Engineer: The target is an archaeal cytidylate kinase, an enzyme that phosphorylates CMP, and the binder is a nanobody.

The target sequence: MDSHIEQFQEDREKESEIVVTVDGPSGSGKGTLGKYIAEKLGIKHFSAGDFFRSIAEDRGITHTELAEIADKETDIEVDRRTLEKGLEESCVIDGRLPSWVLGDYSDLKVYLTADLEERARRIAEREDKDIEKVEEETRKRDEENRRRYSEYYGIDTENLDIYDLVIDNTEISIEEQEQMINKVLKQKFPEYYRR

The starting nanobody: QWQLVESGGGLVQAGGSLRLSCTASGFTISSYGMGWYRQTAGNEREWVAFINSRDRTNYADSVKGRFTISRDNAKNTVYLQMNSLKPEDTAVYYCAAFDGYILKIKLPELLYWGQGTPVTVSS

This is the structural model for those sequences.
């Protein structure tokens, strides 16, 4: 199998001590969890959007201009930068598929999800949009992403075997999620865990 | 004090079926996620299936379509129905518990474990 991810991963040297990856669909809260983990470990946090902005800056164009021309090669470049950042320095990376992109270079792979209705509700509230419209958009995006990941990457996103931890946060509080993740971080990274 | 007791293991021919049971005492399974793991000699315990407190299930790719996890809260028992068994499924099967919103966890130090029940699938 000859995906760009497998090619990028081949024979790399990891200079980072700790890499944590947080995958999940829109509205799962992966960015919030990623920032929390980074704070508890005293390391930096990056998102897929940070890498997209970096590409725009390197090309001398705005984020909006890059979004208008973005294609499969842009997605591949985001993946390349994701891997390079995780190899370069200790960090938490959240996004669509950073756990797959980093592969064995990620020391803890987290998948964060919630029911479609709850994710749509969170997005609608955050963006001040009609919930029924957001729910349909979210459903369509999930389906398109699953197809695209299968076609471009050979990844079945319903296959959760690679993940160390899979959390359904549909009906839990932020505090409950933090308490559980603290147990995981303290066990996995005792030398870095703050508290 | 918490306890998990597995039963239903044994010897079965390839293509056969077994149903494993795990009965809990000291806590109520309805508030927790319950899982099945398996271990062969010299290897780490491998996650097989999980059911959370909301009855959401998740399976290892190697067993999808063949194994089904379920629970009976009235009996405080979780089950693993194993169909179309293969020699590769031979292992000691362990029941485990963790916080109810988890669908999968590979950190064995954080789980509450049963004692295990051996399963042998002969060719």
């Amino acid at each position: 199998m000859d995906s760009h991810i497998e090619q990028f991963q081949e024979d790399r040297e990891k200079e980072s001590e700790i890499v944590v990856t947080v995958d999940g669909p829109s509205g799962s809260g992966k960015g919030t969890l990623g920032k929390y983990i980074a704070e508890k470990l005293g390391i930096k946090h990056f998102s897929a959007g940070d890498f997209f902005r970096s590409i725009a800056e390197d090309r001398g164009i705005t984020h909006t201009e890059l979004a208008e021309i973005a294609d499969k090669e842009t997605d591949i470049e985001v993946d390349r930068r994701t891997l390079e950042k995780g190899l370069e320095e200790s960090c938490v990376i959240d996004g669509r598929l950073p756990s797959w992109v980093l592969g064995d270079y990620s020391d803890l792979k987290v998948y964060l999800t919630a029911d479609l209705e709850e994710r749509a509700r969170r997005i609608a509230e955050r963006e001040d949009k009609d919930i029924e419209k957001v729910e349909e958009e979210t459903r369509k995006r999930d389906e398109e992403n699953r197809r695209r990941y299968s076609e471009y990457y050979g990844i079945d996103t319903e296959n959760l075997d690679i993940y160390d931890l899979v959390i359904d946060n549909t009906e839990i509080s932020i505090e409950e999620q933090e308490q559980m993740i603290n147990k995981v971080l303290k066990q996995k990274f005792p030398e870095y865990y703050r508290r | 004090q918490w306890q998990l007791v597995e039963s239903g293991g044994g010897l079965v021919q390839a293509g056969g079926s077994l149903r494993l049971s795990c009965t809990a005492s000291g806590f109520t399974i309805s508030s927790y996620g319950m899982g099945w793991y398996r271990q062969t000699a010299g290897n780490e315990r491998e996650w097989v299936a999980f059911i959370n407190s909301r009855d959401r299930t998740n399976y290892a790719d190697s067993v999808k379509g063949r194994f089904t996890i379920s629970r009976d809260n009235a009996k405080n028992t979780v089950y693993l129905q194993m169909n179309s068994l293969k020699p590769e499924d031979t292992a000691v099967y362990y029941c485990a518990a963790f916080d109810g919103y988890i669908l999968k966890i590979k950190l064995p130090e954080l789980l509450y474990w049963g004692q295990g029940t051996p399963v042998t699938v002969s060719s």

Where do they meet?

Analyst: At a strand of the target, flanked by acidic loops and a helix with exposed hydrophobic residues. The nanobody's CDR3 pairs with that strand through backbone hydrogen bonds, while CDR2 arginines reach the target's D115 and E171. Numbering runs sequentially along each chain, without an antibody scheme. The structures, and every verdict on whether binding rises, falls or holds, are computed rather than measured.

Engineer: The first round makes N52->K in CDR2. What happens?

Analyst: It is predicted to impair binding severely. The binder's N52 only grazes the target's D168, and with lysine there the nanobody cannot be placed with confidence. A positive charge near an aspartate looks attractive, but the longer side chain may not fit.

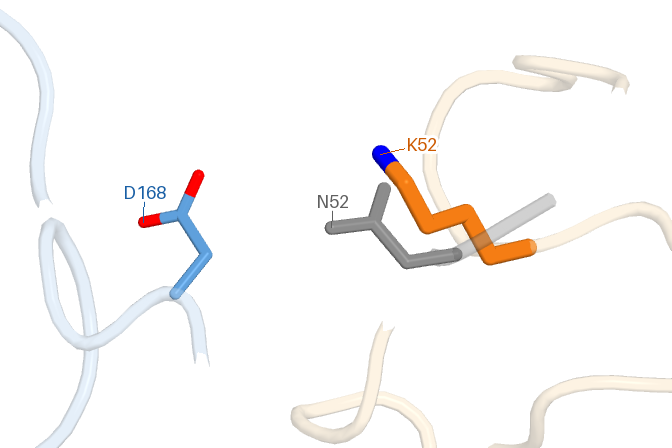
N52->K near the target's D168, with the old side chain gray, the new one orange and target residues blue. The close-ups each come from a single predicted structure, whose polar contacts are dashed; some don't hold up in repeat predictions, and the text doesn't count them.

Engineer: What about K104->L, in CDR3?

Analyst: The modelled interaction gets stronger, and this becomes the working design. Lysine hydrogen-bonds to the backbone of the target's L160, D161 and Y163. Leucine gives those bonds up, keeps the backbone pairing with the target's V166, and rests against D164 and V166. Burying a charge may cost more here than the hydrogen bonds repay.

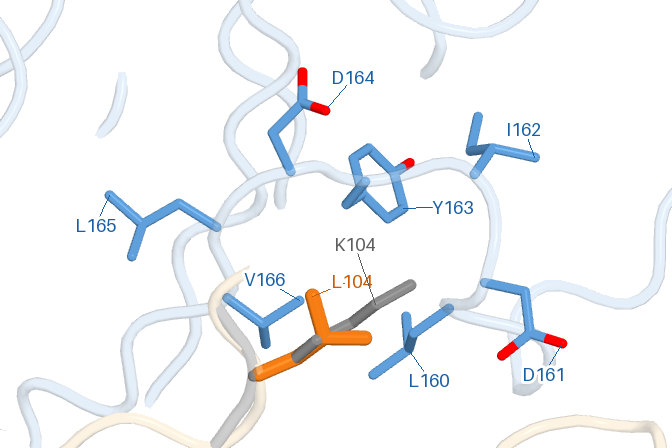
K104->L beside the target's stretch from L160 to V166.

Engineer: And Y101->M/K106->Y, both in CDR3?

Analyst: That variant is far less likely to bind, by the model. M101 touches the target's I172, E176 and M180 but lacks tyrosine's backbone pairing with D168. Y106 merely leans on the target's D161, where lysine bonds to the backbone of D161, Y163 and D164. The binder's R54 also loses salt bridges. Neither change can be blamed alone.

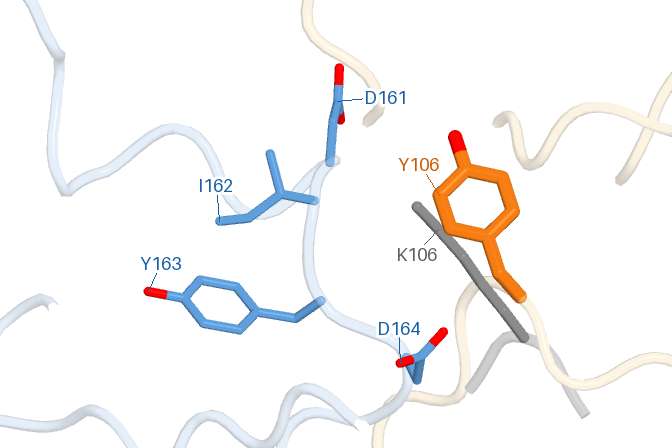
K106->Y with the target's D161, I162, Y163 and D164.

Engineer: How does K106->G fare?

Analyst: It is predicted to be highly damaging, and no reliable arrangement of the complex emerges. Glycine removes the side chain that reaches the backbone of the target's D161 and Y163. It also adds flexibility, which could loosen the binder's pairing with the target's D164.

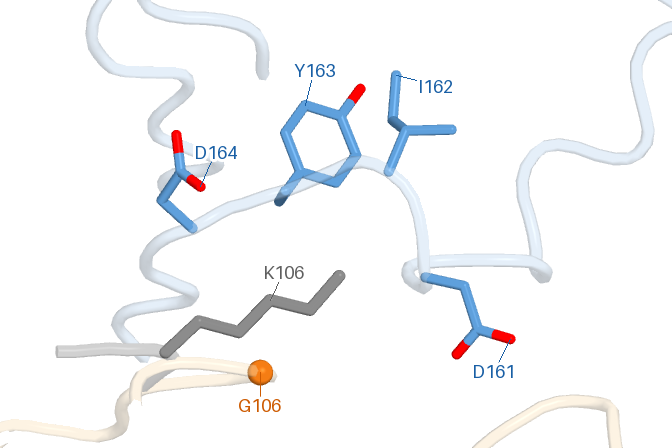
K106->G, laid onto the earlier design's pose, near the target's D161 to D164.

Engineer: One position along, what does L107->N do?

Analyst: It is expected to reduce affinity sharply. Leucine sits against V184 on the target's helix, whereas asparagine hydrogen-bonds to the target's Q187 instead. A polar bond is probably poor compensation for uncovering a hydrophobic surface.

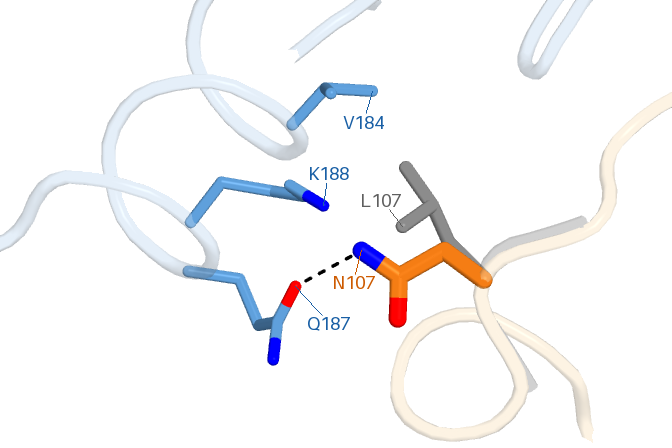
L107->N beside the target's V184, Q187 and K188.

Engineer: What comes of L103->K/K106->Y?

Analyst: The modelled interaction gets much weaker. In the working design, L103 lies against the target's V166 and D168, and K106 holds the loop around the target's D161. The variant has no dependable placement, so its contacts cannot be read or the two effects separated.

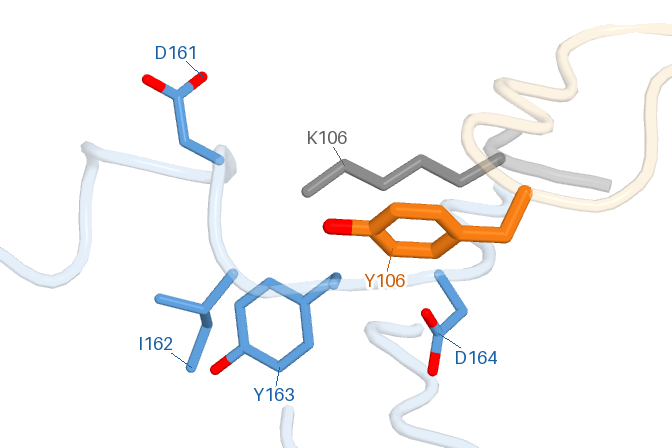
K106->Y alongside the target's D161 to D164.

Engineer: And S53->V/L107->F, spanning CDR2 and CDR3?

Analyst: The pair is predicted to improve binding, and both join the working design. Where leucine meets only the target's V184, the larger phenylalanine also reaches the target's L108, D164 and K188. Binder position 53 makes no lasting contact as either serine or valine. The ring is the visible difference, but this round cannot assign it the credit.

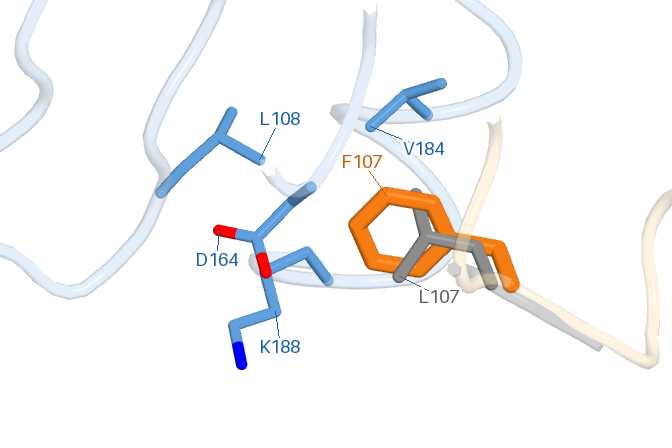
L107->F among the target's L108, D164, V184 and K188.

Engineer: What does L104->W give?

Analyst: A design much less likely to bind, by the model. Tryptophan keeps leucine's contacts with the target's V166 and adds a hydrogen bond to the backbone of Y163. However, the binder's K106 loses its own bond to that backbone, and its N52 loses one it now makes to the target's D168. The bulky ring may disturb its neighbours.

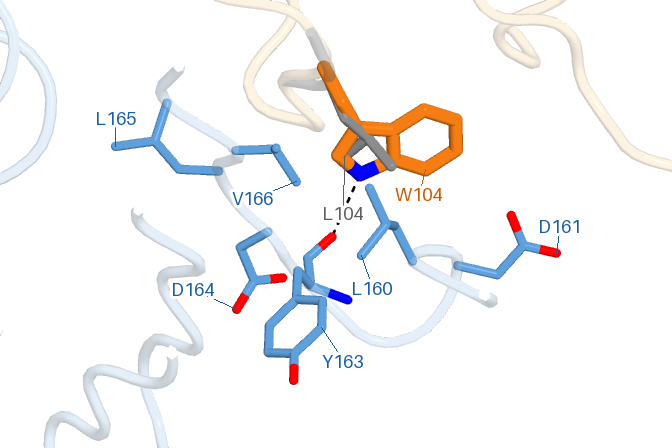
L104->W with target residues including D161, Y163 and V166.

Engineer: How about L104->K/L110->T, in CDR3?

Analyst: Together they are predicted to be very damaging. They restore the starting lysine and shorten a leucine that lies against the target's K183 and V184, and the complex no longer settles into a trustworthy structure. Losing hydrophobic surface at both places is a plausible cause, though each share is unknown.

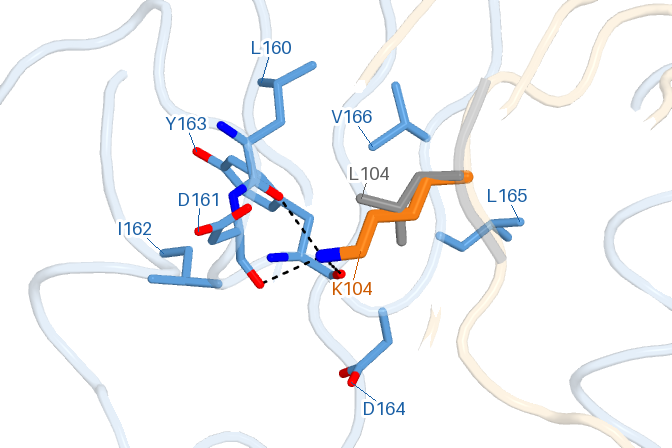
L104->K near the target's L160 to V166.

Engineer: Over in CDR2, what about Y59->H?

Analyst: It is expected to enhance affinity, and it is carried forward. Tyrosine and histidine both only brush the target's D161, so the contacts do not explain the gain.

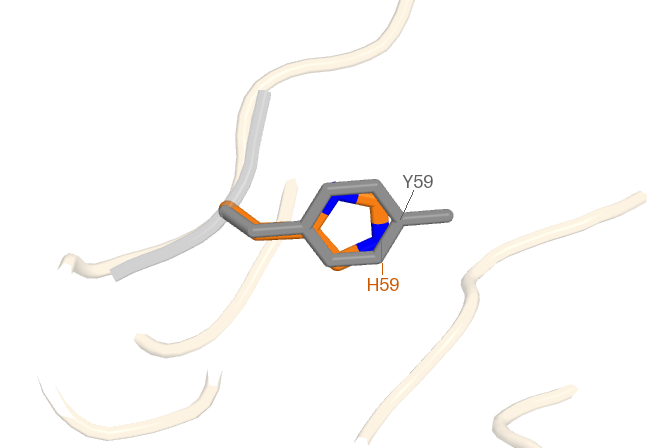
Y59->H, with no target residue close enough to draw.

Engineer: What follows from I102->D, in CDR3?

Analyst: Binding is predicted to be badly impaired. Isoleucine nestles against the target's L165 and M180, while aspartate only skims V166, I167 and D168. The nanobody shifts, and its R54 loses the salt bridge to the target's D168. A carboxylate probably suits neither this greasy patch nor its acidic surroundings.

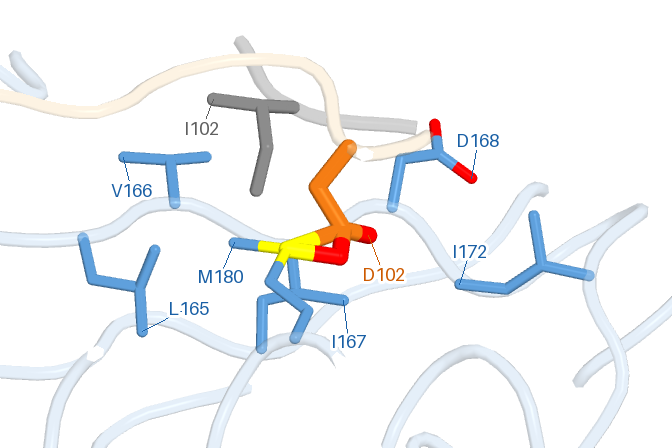
I102->D near the target's L165 to D168, I172 and M180.

Engineer: And L104->Y?

Analyst: The modelled interaction weakens greatly. Tyrosine keeps leucine's contacts with the target's V166, yet the binder's N52 and R54 lose a hydrogen bond and packing, respectively, with the target's D168. The local contacts offer no explanation, although, as with tryptophan, a large ring may alter how the binder sits.

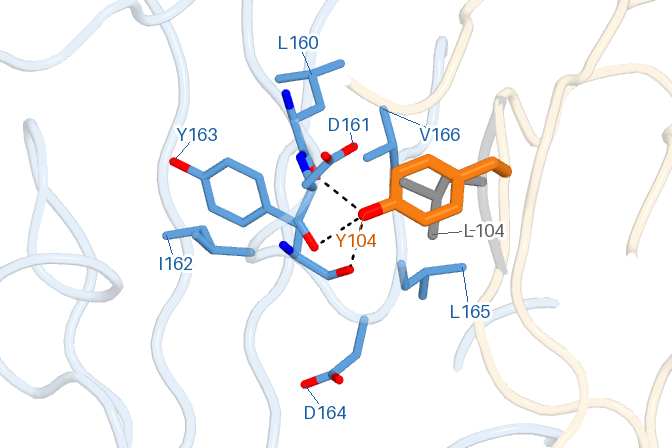
L104->Y beside the target's L160 to V166.

Engineer: What does I102->F do?

Analyst: It is expected to reduce affinity, though less than aspartate there. Phenylalanine retains the target's L165 and M180 and adds I167. Elsewhere, the binder's L110 loses the target's Q187, and its D61 comes near the like charge of the target's D161. Shape seems to matter here as well as hydrophobicity.

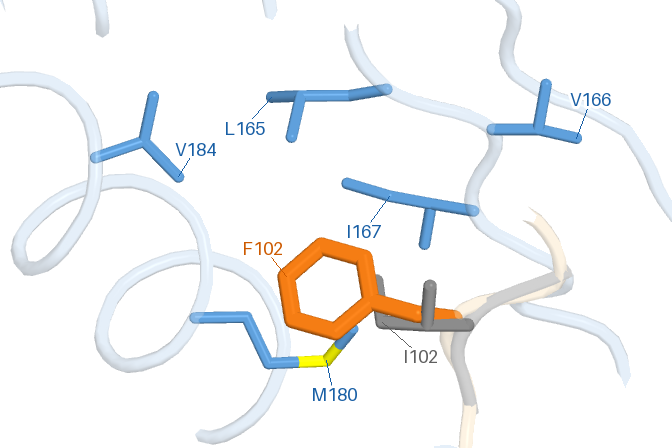
I102->F with target residues including L165, I167 and M180.

Engineer: Next door, how does L103->R fare?

Analyst: By the model, it is far less likely to bind. Arginine preserves leucine's contacts with the target's V166 and D168 and adds a salt bridge to D168. But the binder's N52 loses its hydrogen bond to that aspartate, and R54 stops resting against it. The new arginine may compete for a partner that CDR2 already engages.

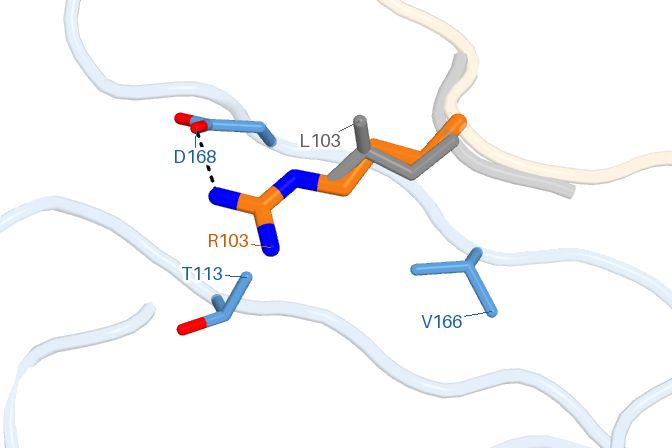
L103->R near the target's T113, V166 and D168.

Engineer: What happens with F107->L?

Analyst: It is predicted to be tolerated, with essentially no change, and the working design keeps phenylalanine. Leucine holds on to the target's V184 while giving up L108, D164 and K188. Those extra contacts therefore seem dispensable, which suggests that S53->V may have contributed to the earlier joint gain.

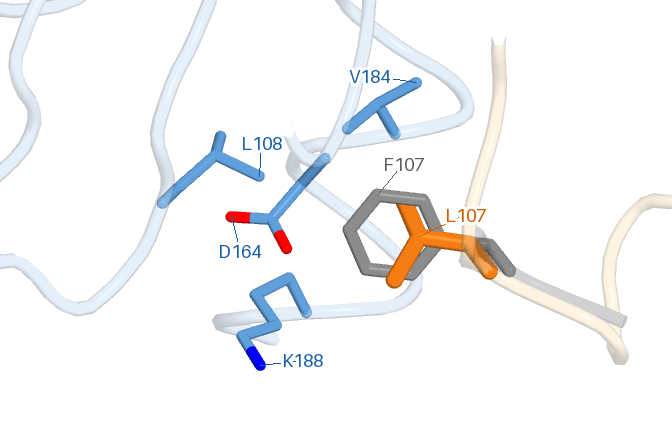
F107->L among the target's L108, D164, V184 and K188.

Engineer: And R54->H, in CDR2?

Analyst: Expected affinity falls steeply. Arginine forms salt bridges with the target's D115, D168 and E171, whereas the shorter, mostly neutral histidine reaches only E171. The binder's R56 picks up the target's D168, but its Y101 loses backbone pairing there. This acidic cluster appears to need a long, positive side chain.

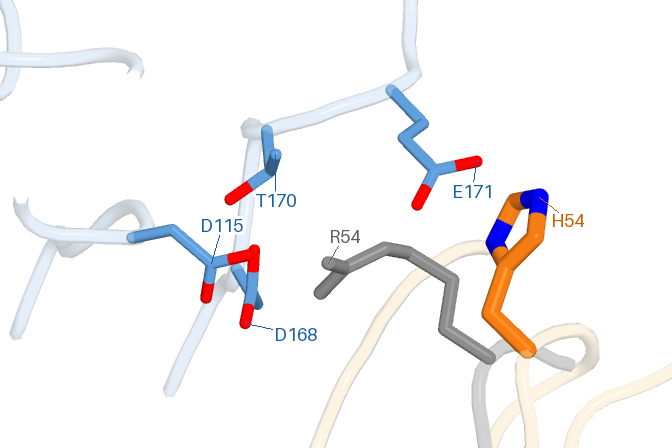
R54->H with the target's D115, D168, T170 and E171.

Engineer: What about N52->E?

Analyst: It is predicted to impair binding heavily. Asparagine hydrogen-bonds to the target's D168, while glutamate finds no stable partner, and the binder's R54 loses its salt bridge to the target's E171. Charge repulsion may contribute, but since lysine also fares badly here, a short, neutral side chain may be what fits.

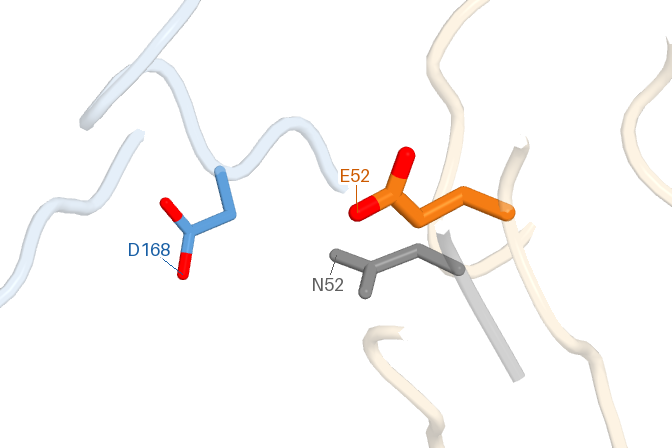
N52->E beside the target's D168.

Engineer: Which design comes out best overall?

Analyst: The one carrying S53->V/Y59->H/K104->L/L107->F. By the model, it is far more likely to bind than the starting nanobody, and its interface is predicted with confidence.

Its sequence: QWQLVESGGGLVQAGGSLRLSCTASGFTISSYGMGWYRQTAGNEREWVAFINVRDRTNHADSVKGRFTISRDNAKNTVYLQMNSLKPEDTAVYYCAAFDGYILLIKFPELLYWGQGTPVTVSS

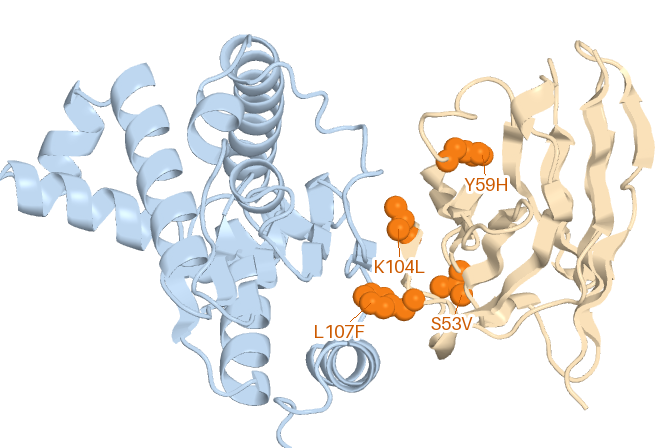
The whole final complex, with the target pale blue, the binder pale orange and side chains that differ from the start as orange spheres.

Engineer: So what does this target want from a binder?

Analyst: The predictions favor a CDR3 whose backbone pairs with the target's D164, V166 and D168, through binder positions 101, 103, 104 and 106. Along it, they prefer medium-sized aliphatic side chains: isoleucine at 102 against the target's L165 and M180, and leucines at 103 and 104 against V166. They also favor lysine at 106 to hold the target's loop backbone, and either leucine or phenylalanine at 107 to cover the target's V184.

In CDR2, they favor arginine at 54 for the acidic cluster and asparagine at 52 beside the target's D168. The binder's H59 is predicted to be advantageous for no evident structural reason, and V53 is supported only indirectly.

They disfavor charges or large aromatic rings at 102 and 104, arginine at 103, glycine at 106, asparagine at 107, histidine at 54 and long, charged residues at 52. Even a new salt bridge or hydrogen bond can come with weaker predicted binding when existing contacts are lost alongside it.